# Design review: a minibinder for a bacterial sulfatase-modifying factor-like domain

The site on this bacterial sulfatase-modifying factor enzyme-like domain-containing protein posed a problem of mixed chemistry. Built mostly from loops, it set arginines, histidines and an aspartate among aromatic rings and prolines. A binder had to cover the nonpolar surfaces while finding partners for the polar groups it took out of water. All structures and changes in binding here came from prediction, not measurement.

Target sequence: MELHRRPGAGAAPRAGSRKAFRSILAAVEFVGIPAGAFWIGWEDGHPAERPRHKVWLDAFAIARAPVTNAQYALFLDAADVPPPPWWEDPRFADPEQAVVGVNWFEASEYCEWLTSEQAGHFRLPSEAEWEKAARGGLEGARFPWGSERPSVSGFGRPPLAAETPANSWGLAALSGVCHEWCLDWESEDYYATSPERNPPGPPHGSRRVSRGGAWRHQDPWSPVAHRSSLPPALRYSDYGFRVVRLEG

Starting minibinder, 68 residues: MKVLYEDMSKSAQDAVNNMKFFIDDYKRNGGGGISLDEAIKEALEDVLEEIEDLSDEEIDEIIRYFKN

The predicted pose of the binder on its target:
């Protein structure tokens, strides 16, 4: 009598894979941002960056760096979704690199998945949350770390977060790594009518806000107030995201 | 040498629709320290990962469109 085992019968999950999964997620470092007001925008900047104005934000926590390939791989495996278009491209494949080529919906789904896997509520930052965190408690600075342009010229390749200057709160990859998706719809004139407290962006739009710039170009350093945007369904090889955690 | 969007294939139009946001951002920021040719090349490399059926003639047409 011959016994034929079919795939799937008696297979048990590998005991170590859950531990590795938890270790990667538990290692994500968050920075607490205190409640309070800050000045958003840049009066000498692009019209969309004006007027410079004061907004109040409730306290939140934000990840020190964009979601990495190692972190995103956990989501791909758990959700059984296709990888980003550049997933196997050597230019973008380092486990510590920011995941790129994700659209706004996929970034949001990652945050929803993370909320189901860990205590807390995770989401994309609002535009105001991103800029407050990026300014790191400085007022009137051009860049997240201050007003001096770094002496290092472009990287010639997508940098790791650790290869970029951190701001005074220890957040990395705030300029020159990847555009980071925010919650807000983009509107060029939003700052003129922005609410004073926890501004959510306009209620409608065609493009979602992105921050931090991301240059494959000669000068990678995006000013802290610089605003960009992209239709939420599009995927660019220089678009990634980071998460915020709401404190209960 | 002017290329009209309406005369392009659907796949070429889809490529233009994708690339325009990168190129518009490039132009708005005063060129970003690179040439228009370099910006078109960067945007095209991305779109070719997602639109695989563009012919060489369609690719040349897209490039000419952004140089109009």
């Amino acid at each position: 009598m011959e016994l034929h085992r079919r795939p799937g019968a008696g297979a048990a999950p590998r005991a170590g894979s859950r531990k590795a999964f938890r270790s990667i997620l538990a290692a994500v470092e968050f920075v607490g941002i205190p409640a309070g007001a800050f000045w958003i925008g840049w009066e000498d900047g692009h019209p969309a960056e004006r007027p410079r104005h004061k907004v109040w934000l409730d306290a939140f926590a934000i990840a020190r760096a964009p979601v990495t390939n190692a972190q995103y791989a956990l989501f791909l495996d758990a959700a059984d979704v296709p990888p980003p278009p550049w997933w196997e491209d050597p230019r973008f494949a380092d486990p510590e690199q920011a995941v790129v080529g994700v659209n706004w919906f996929e970034a949001s789904e990652y945050c929803e998945w993370l909320t189901s896997e860990q205590a807390g509520h995770f989401r994309l930052p609002s535009e105001a949350e991103w800029e407050k965190a990026a300014r790191g408690g400085l007022e009137g600075a051009r860049f997240p770390w201050g007003s001096e342009r770094p002496s290092v010229s472009g990287f010639g390749r997508p940098p790791l977060a650790a290869e970029t200057p951190a701001n005074s709160w220890g957040l990395a990859a705030l300029s020159g790594v990847c555009h980071e998706w925010c919650l807000d719809w983009e509107s060029e004139d939003y700052y003129a009518t922005s609410p004073e407290r926890n501004p959510p962006g306009p209620p409608h739009g065609s493009r979602r806000v992105s921050r931090g710039g991301a240059w494959r170009h000669q000068d990678p350093w995006s000013p802290v107030a610089h605003r960009s945007s992209l239709p939420p369904a599009l995927r660019y090889s220089d678009y990634g995201f980071r998460v915020v955690r709401l404190e209960g | 040498m002017k290329v009209l969007y309406e005369d392009m294939s659907k796949s070429a139009q889809d490529a233009v629709n994708n690339m325009k946001f990168f190129i518009d951002d490039y132009k708005r920021n005063g060129g970003g320290g690179i040439s228009l040719d370099e910006a078109i090349k960067e945007a095209l490399e991305d779109v070719l990962e997602e639109i695989e059926d563009l012919s060489d003639e369609e690719i040349d047409e897209i490039i000419r469109y952004f140089k109009n």

The binder met the site with two helices and the loop between them. Each trial made one or two swaps in the best design so far and was compared with it.

## Trial 1: N18→Y and E49→P

Binder N18, in the first helix, had made a backbone hydrogen bond to target Y236, while E49, in the second, lay against target W86. With tyrosine and proline in their places, computed binding went down sharply. The variant could not be placed reliably, so neither swap could be singled out, and both were dropped.

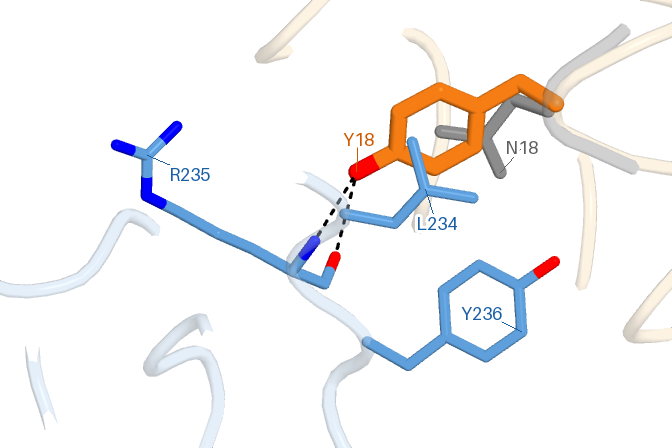
N18→Y is shown with the old side chain in gray, the new one in orange, and target L234, R235 and Y236 in blue. Only one of the repeated predictions is pictured each time, with dashes for its possible hydrogen bonds; the text goes by what most predictions agree on, which may be fewer bonds.

## Trial 2: F21→D and D46→E

Binder F21 had covered target R207, L230, P231 and L234. Binder D46 had touched target W86, formed a salt bridge with R216 and hydrogen-bonded to S237. Computed binding went far down, and the pair was discarded. No dependable pose emerged, though putting a carboxylate on a largely nonpolar patch was a plausible cost.

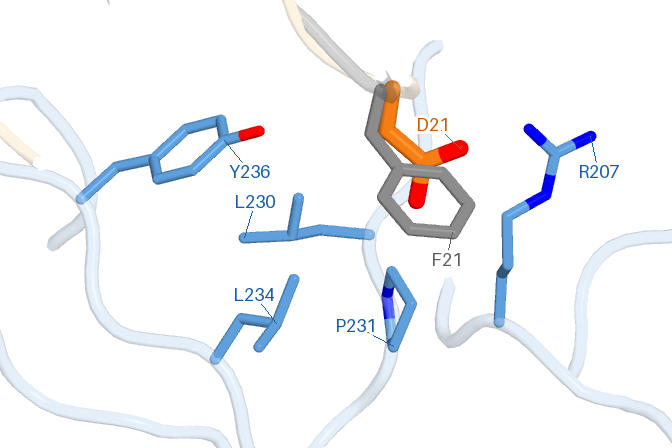
F21→D, with the variant laid onto the earlier pose, is shown with target R207, L230, P231, L234 and Y236.

## Trial 3: D46→E and E49→D

These swaps lengthened the binder acid facing target R216 and S237 and shortened the one lying on W86. Computed binding went down, and neither was kept. Binder E46 preserved the salt bridge and hydrogen bonds and added packing against target Y236 and S237, but D49 only grazed target P85 and W86. Lost cover on the tryptophan may have contributed, although the swaps were not separated.

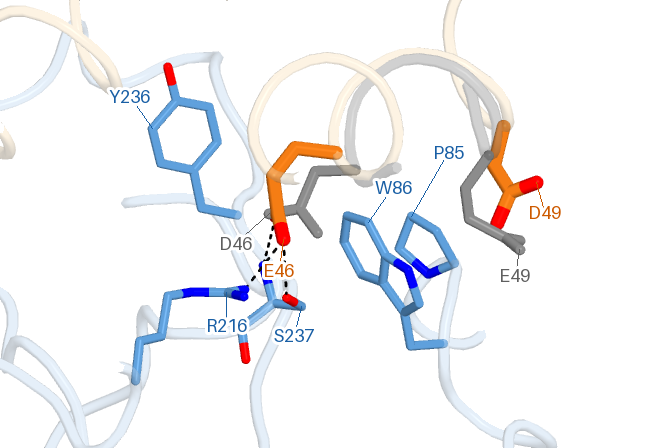
D46→E and E49→D are shown with target P85, W86, R216, Y236 and S237.

## Trial 4: R28→L

Binder R28, in the first helix, had rested against target H46. Changing it to leucine sent computed binding steeply down, so arginine stayed. The model offered no trustworthy pose. Arginine's reach or charge may have mattered, but its modest contact did not explain so large a loss.

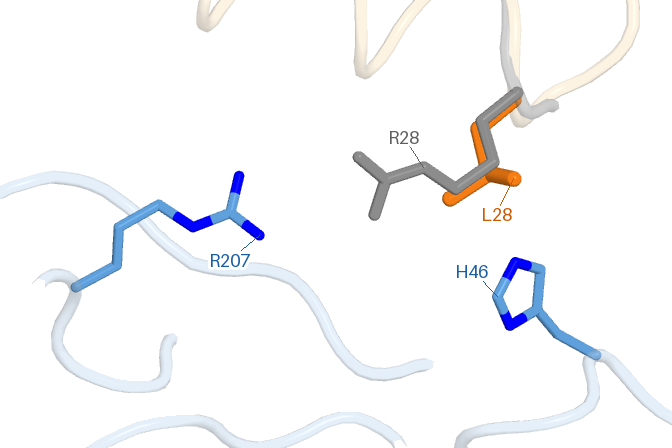
R28→L, with the variant laid onto the earlier pose, is shown with target H46 and R207.

## Trial 5: N18→M and I34→H

Methionine replaced the binder asparagine beside target Y236, and histidine replaced loop residue I34, which had leaned on target H217. Computed binding went down heavily, and the starting design stood. With the variant's placement uncertain, the loss could not be traced to either position.

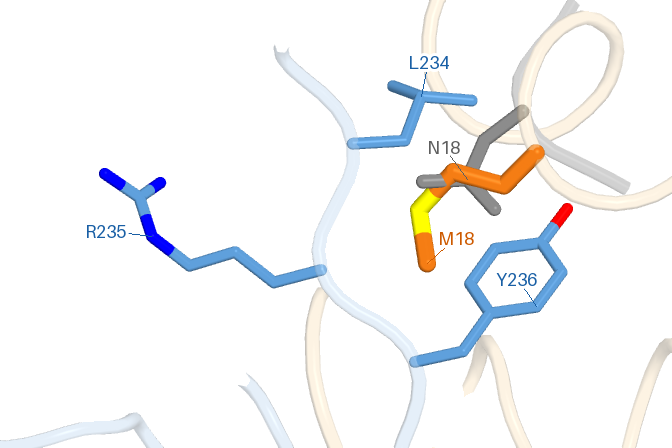
N18→M is shown with target L234, R235 and Y236.

## Trial 6: D25→T and I34→L

Binder D25 had hydrogen-bonded to S228 on a target strand, and binder I34 had touched target H217. The pair took computed binding down and was set aside. T25 only brushed target S228, while L34 made marginal contact with target R216 and Q218. The likely cost was giving up the old interactions without firm replacements.

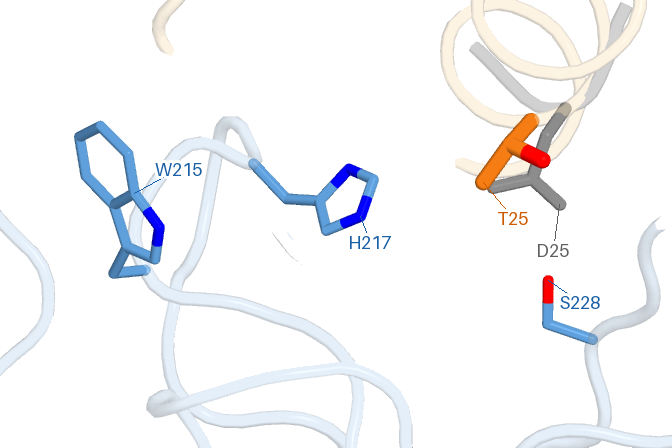
D25→T is shown with target W215, H217 and S228.

## Trial 7: E50→Q

In the second helix, binder E50 had lain against target P85 and formed a salt bridge with R235. With the neutral amide, computed binding went up, and this became the best design so far. Q50 stayed against target P85 and hydrogen-bonded to the backbone of R235, while binder R28 left target H46. Glutamine can donate a hydrogen bond as well as accept one, which may have suited this spot better than a charge pair.

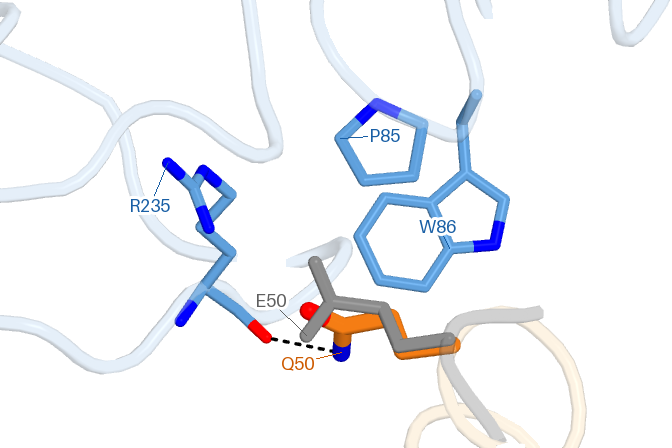
E50→Q is shown with target P85, W86 and R235.

## Trial 8: R28→Y and D46→E

Binder R28 now formed a salt bridge with target E186, near the like charge of R207. Binder D46 held target R216 and S237, close to acidic D238. After both swaps, computed binding went down by a wide margin, and neither was retained. There was no reliable pose to inspect, but trial 4 made the loss of arginine a reasonable suspect.

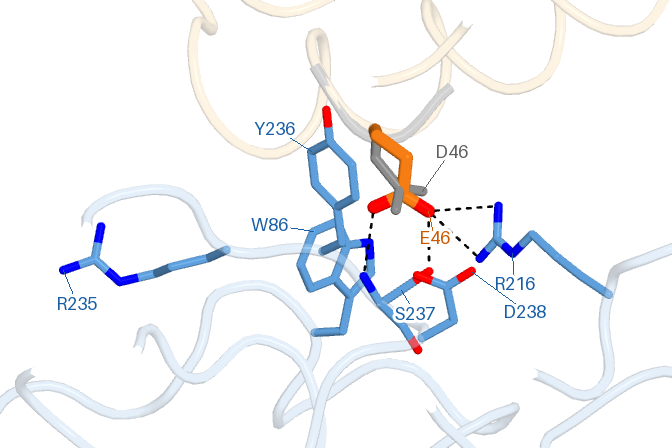
D46→E is shown with target W86, R216, R235, Y236, S237 and D238.

## Trial 9: Y26→M and R28→Y

Binder Y26 had made no lasting contact, whereas R28 had paired with target E186. Computed binding went down sharply, and the variant was rejected. The binder shifted, with M26 against target R216 and Y28 lacking a steady partner. Binder D25 gained a hydrogen bond to target H179, and binder E42 lost its packing against R216. Removing R28 again seemed the likelier cause.

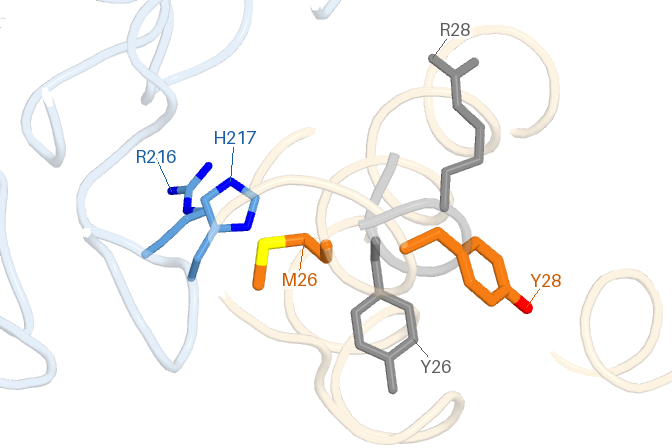
R28→Y and Y26→M, with the old binder laid onto the new pose, are shown with target R216 and H217.

## Trial 10: D25→H and D46→E

Binder D25 had hydrogen-bonded to target S228 and the backbone of S229, while binder D46 linked target R216 and S237. Computed binding went up, and both swaps joined Q50 in the best design so far.

H25 nestled against target H179, L230 and Y239 and hydrogen-bonded to S228 and Y239. Binder E46 kept the aspartate's polar links. Nearby, binder Y26 settled against target R216, and binder N29 reached target H179 and H217. Histidine, combining a flat ring with hydrogen-bonding nitrogens, probably suited this aromatic, polar patch, though it was not tried alone.

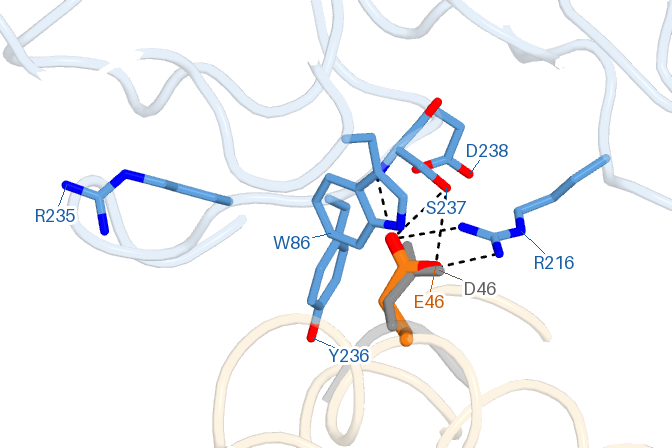
D46→E is shown among target W86, R216, R235, Y236, S237 and D238.

## Trial 11: N18→I and R28→Y

By now binder N18 hydrogen-bonded to target Y236 through both backbone and side chain, and binder R28 made a backbone hydrogen bond to target H226. Replacing them drove computed binding far down, so both stayed as they were. No pose could be trusted, and either polar residue might have been missed.

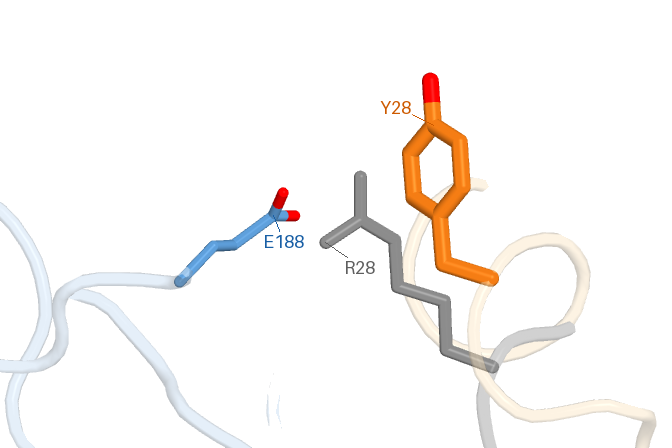
R28→Y, with the variant laid onto the earlier pose, is shown with target E188.

## Trial 12: N18→I

This trial changed only the binder asparagine bonded to target Y236. Computed binding went down steeply, and N18 was retained. Isoleucine lost those hydrogen bonds and scarcely reached target L234, while binder E49 came away from target P85. The position appeared to need a small polar side chain, consistent with the losses in variants carrying tyrosine or methionine there.

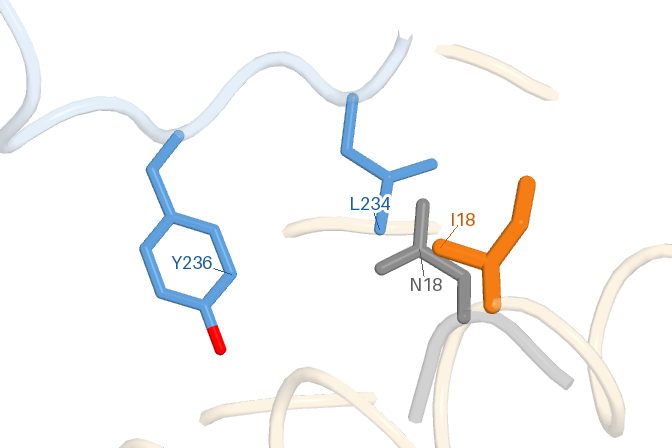
N18→I is shown with target L234 and Y236.

## Trial 13: I34→N and E46→F

Binder I34 had made a backbone hydrogen bond to target Q218, and binder E46 had engaged target W86, R216, Y236 and S237. Computed binding went down greatly, and the swaps were dropped. The complex was too uncertain to read. Phenylalanine, however, can supply neither a salt bridge nor side-chain hydrogen bonds, which offered a likely explanation.

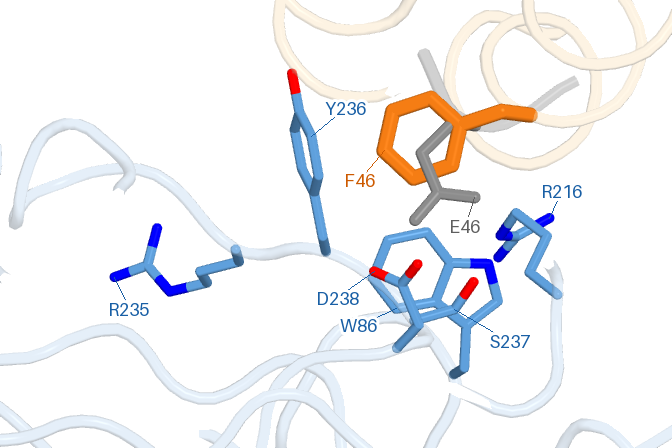
E46→F is shown with target W86, R216, R235, Y236, S237 and D238.

## Trial 14: Y26→M and E49→P

Binder Y26 had lain against target R216 and H217 and hydrogen-bonded to the backbones of R216 and Q218. Binder E49 had covered target P85 and W86, close to acidic D89. With this pair computed binding went up, and both swaps were carried forward.

M26 kept the packing without the hydrogen bonds, and P49 only skimmed target P85 and W86. Binder H25 gained contact with target D238, as did binder Q50 with target R235, although binder N29 lost its H179 contact and its hydrogen bond to H217 on the target. Flexible methionine may have let its neighbor settle, and proline may have relieved repulsion from D89. Each had appeared in a losing pair, a reminder that a pair's result need not apply to both members.

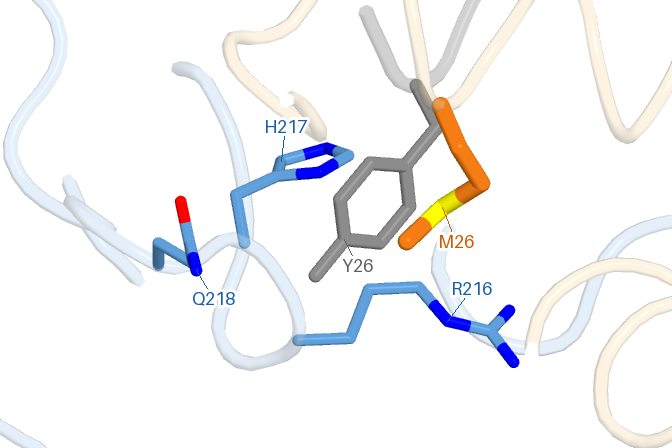
Y26→M is shown with target R216, H217 and Q218.

## Trial 15: N29→W and E46→Q

Binder N29 had touched target H217, and binder E46 still paired with target R216. Computed binding went a long way down, leaving the best design so far unchanged. No credible pose was found. Neutralizing the acid would have removed the salt bridge, but crowding by the bulky tryptophan was also possible.

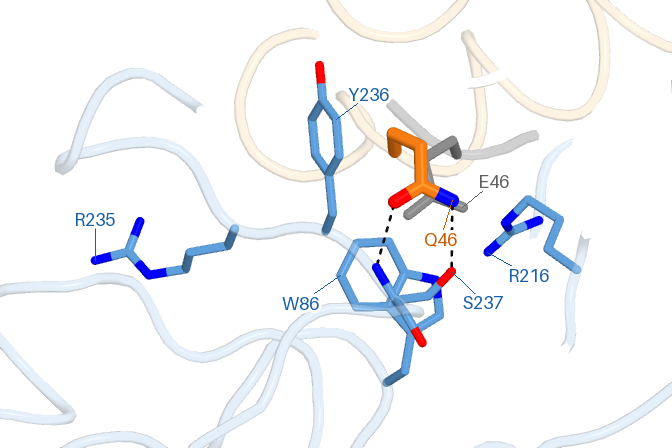
E46→Q is shown with target W86, R216, R235, Y236 and S237.

## Trial 16: F21→D and D37→S

The ring of binder F21 had rested on target P231 and L234, while binder D37, in the second helix, had no regular contact. Computed binding went down, and neither swap was adopted. D21 hardly met target L234 and Y236, and S37 remained unengaged. Binder N18 lost its hydrogen bonds to target Y236, and binder D24 its salt bridge to target R207, though binder G33 gained a backbone bond to target Q218. Removing the ring probably loosened this stretch of the first helix.

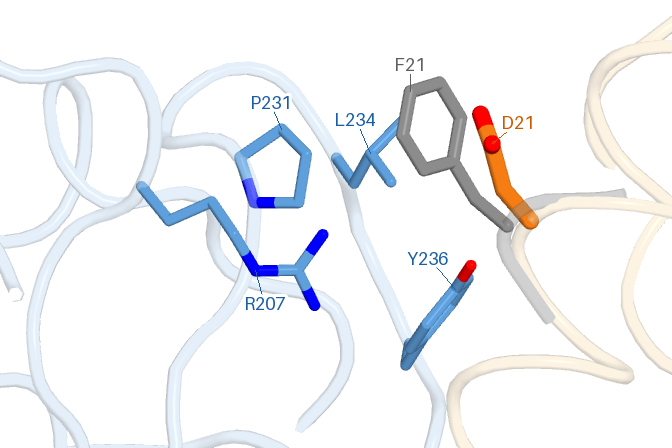
F21→D is shown with target R207, P231, L234 and Y236.

## Trial 17: H25→D and M26→Y

These swaps restored two starting residues. Binder H25 had sat among target H179, H217, L230, Y236 and Y239, hydrogen-bonded to D238, and binder M26 had covered target R216 and H217. Computed binding went down sharply, and the reversal was discarded. D25 made only glancing contact with target H217 and S228, as did Y26 with target R216. Aspartate presumably left the histidine's space unfilled and made a poor partner for acidic D238, though tyrosine's share was unknown.

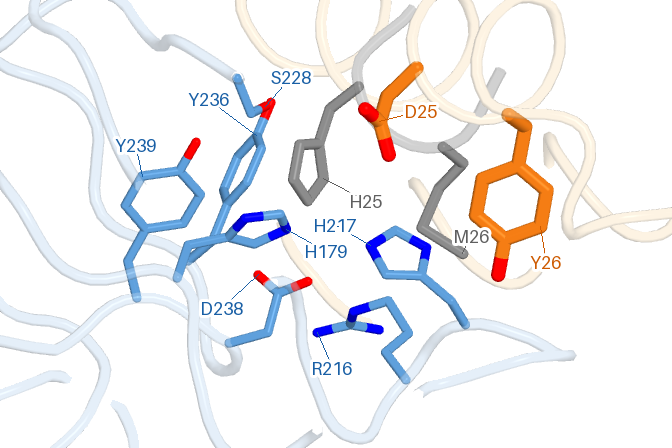
H25→D and M26→Y are shown with target H179, R216, H217, S228, Y236, D238 and Y239.

## Trial 18: F22→V

Binder F22 had spanned target R216 and Y236, with a backbone hydrogen bond to the latter. Valine took computed binding far down and was not kept. It preserved the Y236 interactions but no longer reached R216. Binder H25 also traded target H217 and D238 for hydrogen bonds to S228 and Y239. The large ring seemed both to cover the arginine and to help position the histidine.

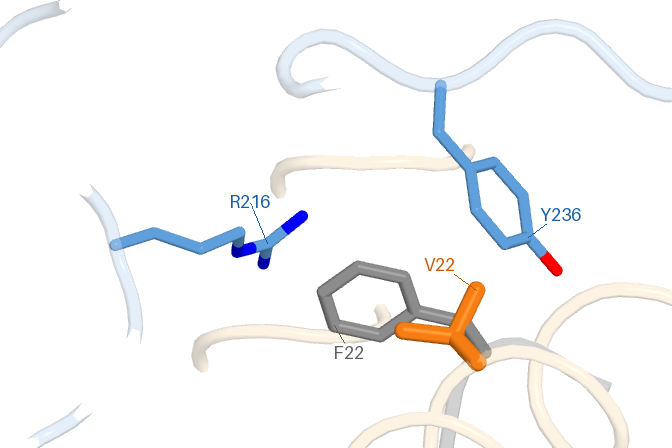
F22→V is shown with target R216 and Y236.

## The final design

The overall best came from trial 14 and carried D25→H, Y26→M, D46→E, E49→P and E50→Q. Its computed binding was far above that of the start, and its interface was predicted with confidence.

Final sequence: MKVLYEDMSKSAQDAVNNMKFFIDHMKRNGGGGISLDEAIKEALEEVLPQIEDLSDEEIDEIIRYFKN

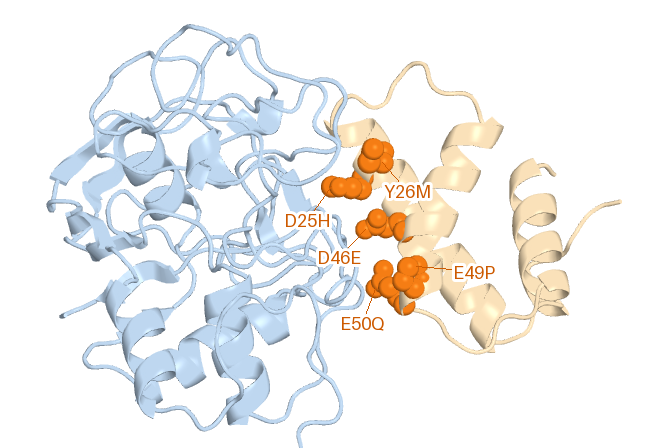
The whole final complex is shown with the target in pale blue, the binder in pale orange, and side chains that differ from the start as orange spheres.

## What this target wants from a binder

On the binder's first helix, the predictions favored a small hydrogen-bonding amide at 18 for target Y236, and a large aromatic ring at 22 across target R216 and Y236. Single swaps supported both. Paired swaps pointed to a nonpolar ring at 21 over target P231 and L234, histidine at 25 among target H179, H217, D238 and Y239, and methionine at 26 against target R216 and H217.

On the second helix, they favored an acid at 46 for target R216 and S237. Aspartate and glutamate both made those links, and no trial isolated the difference. At 50, a neutral amide bonded to the backbone of target R235 did better than a salt bridge. Proline at 49 was accepted alongside M26, despite making little contact.

The predictions argued against hydrophobic replacements at binder position 18, an acid at 21, a small side chain at 22, a return to aspartate at 25, and loss of the charge at 46. They also favored keeping binder R28. Its final contacts gave no reason, showing only a like charge near target R207, yet computed binding went far down in every variant that replaced it.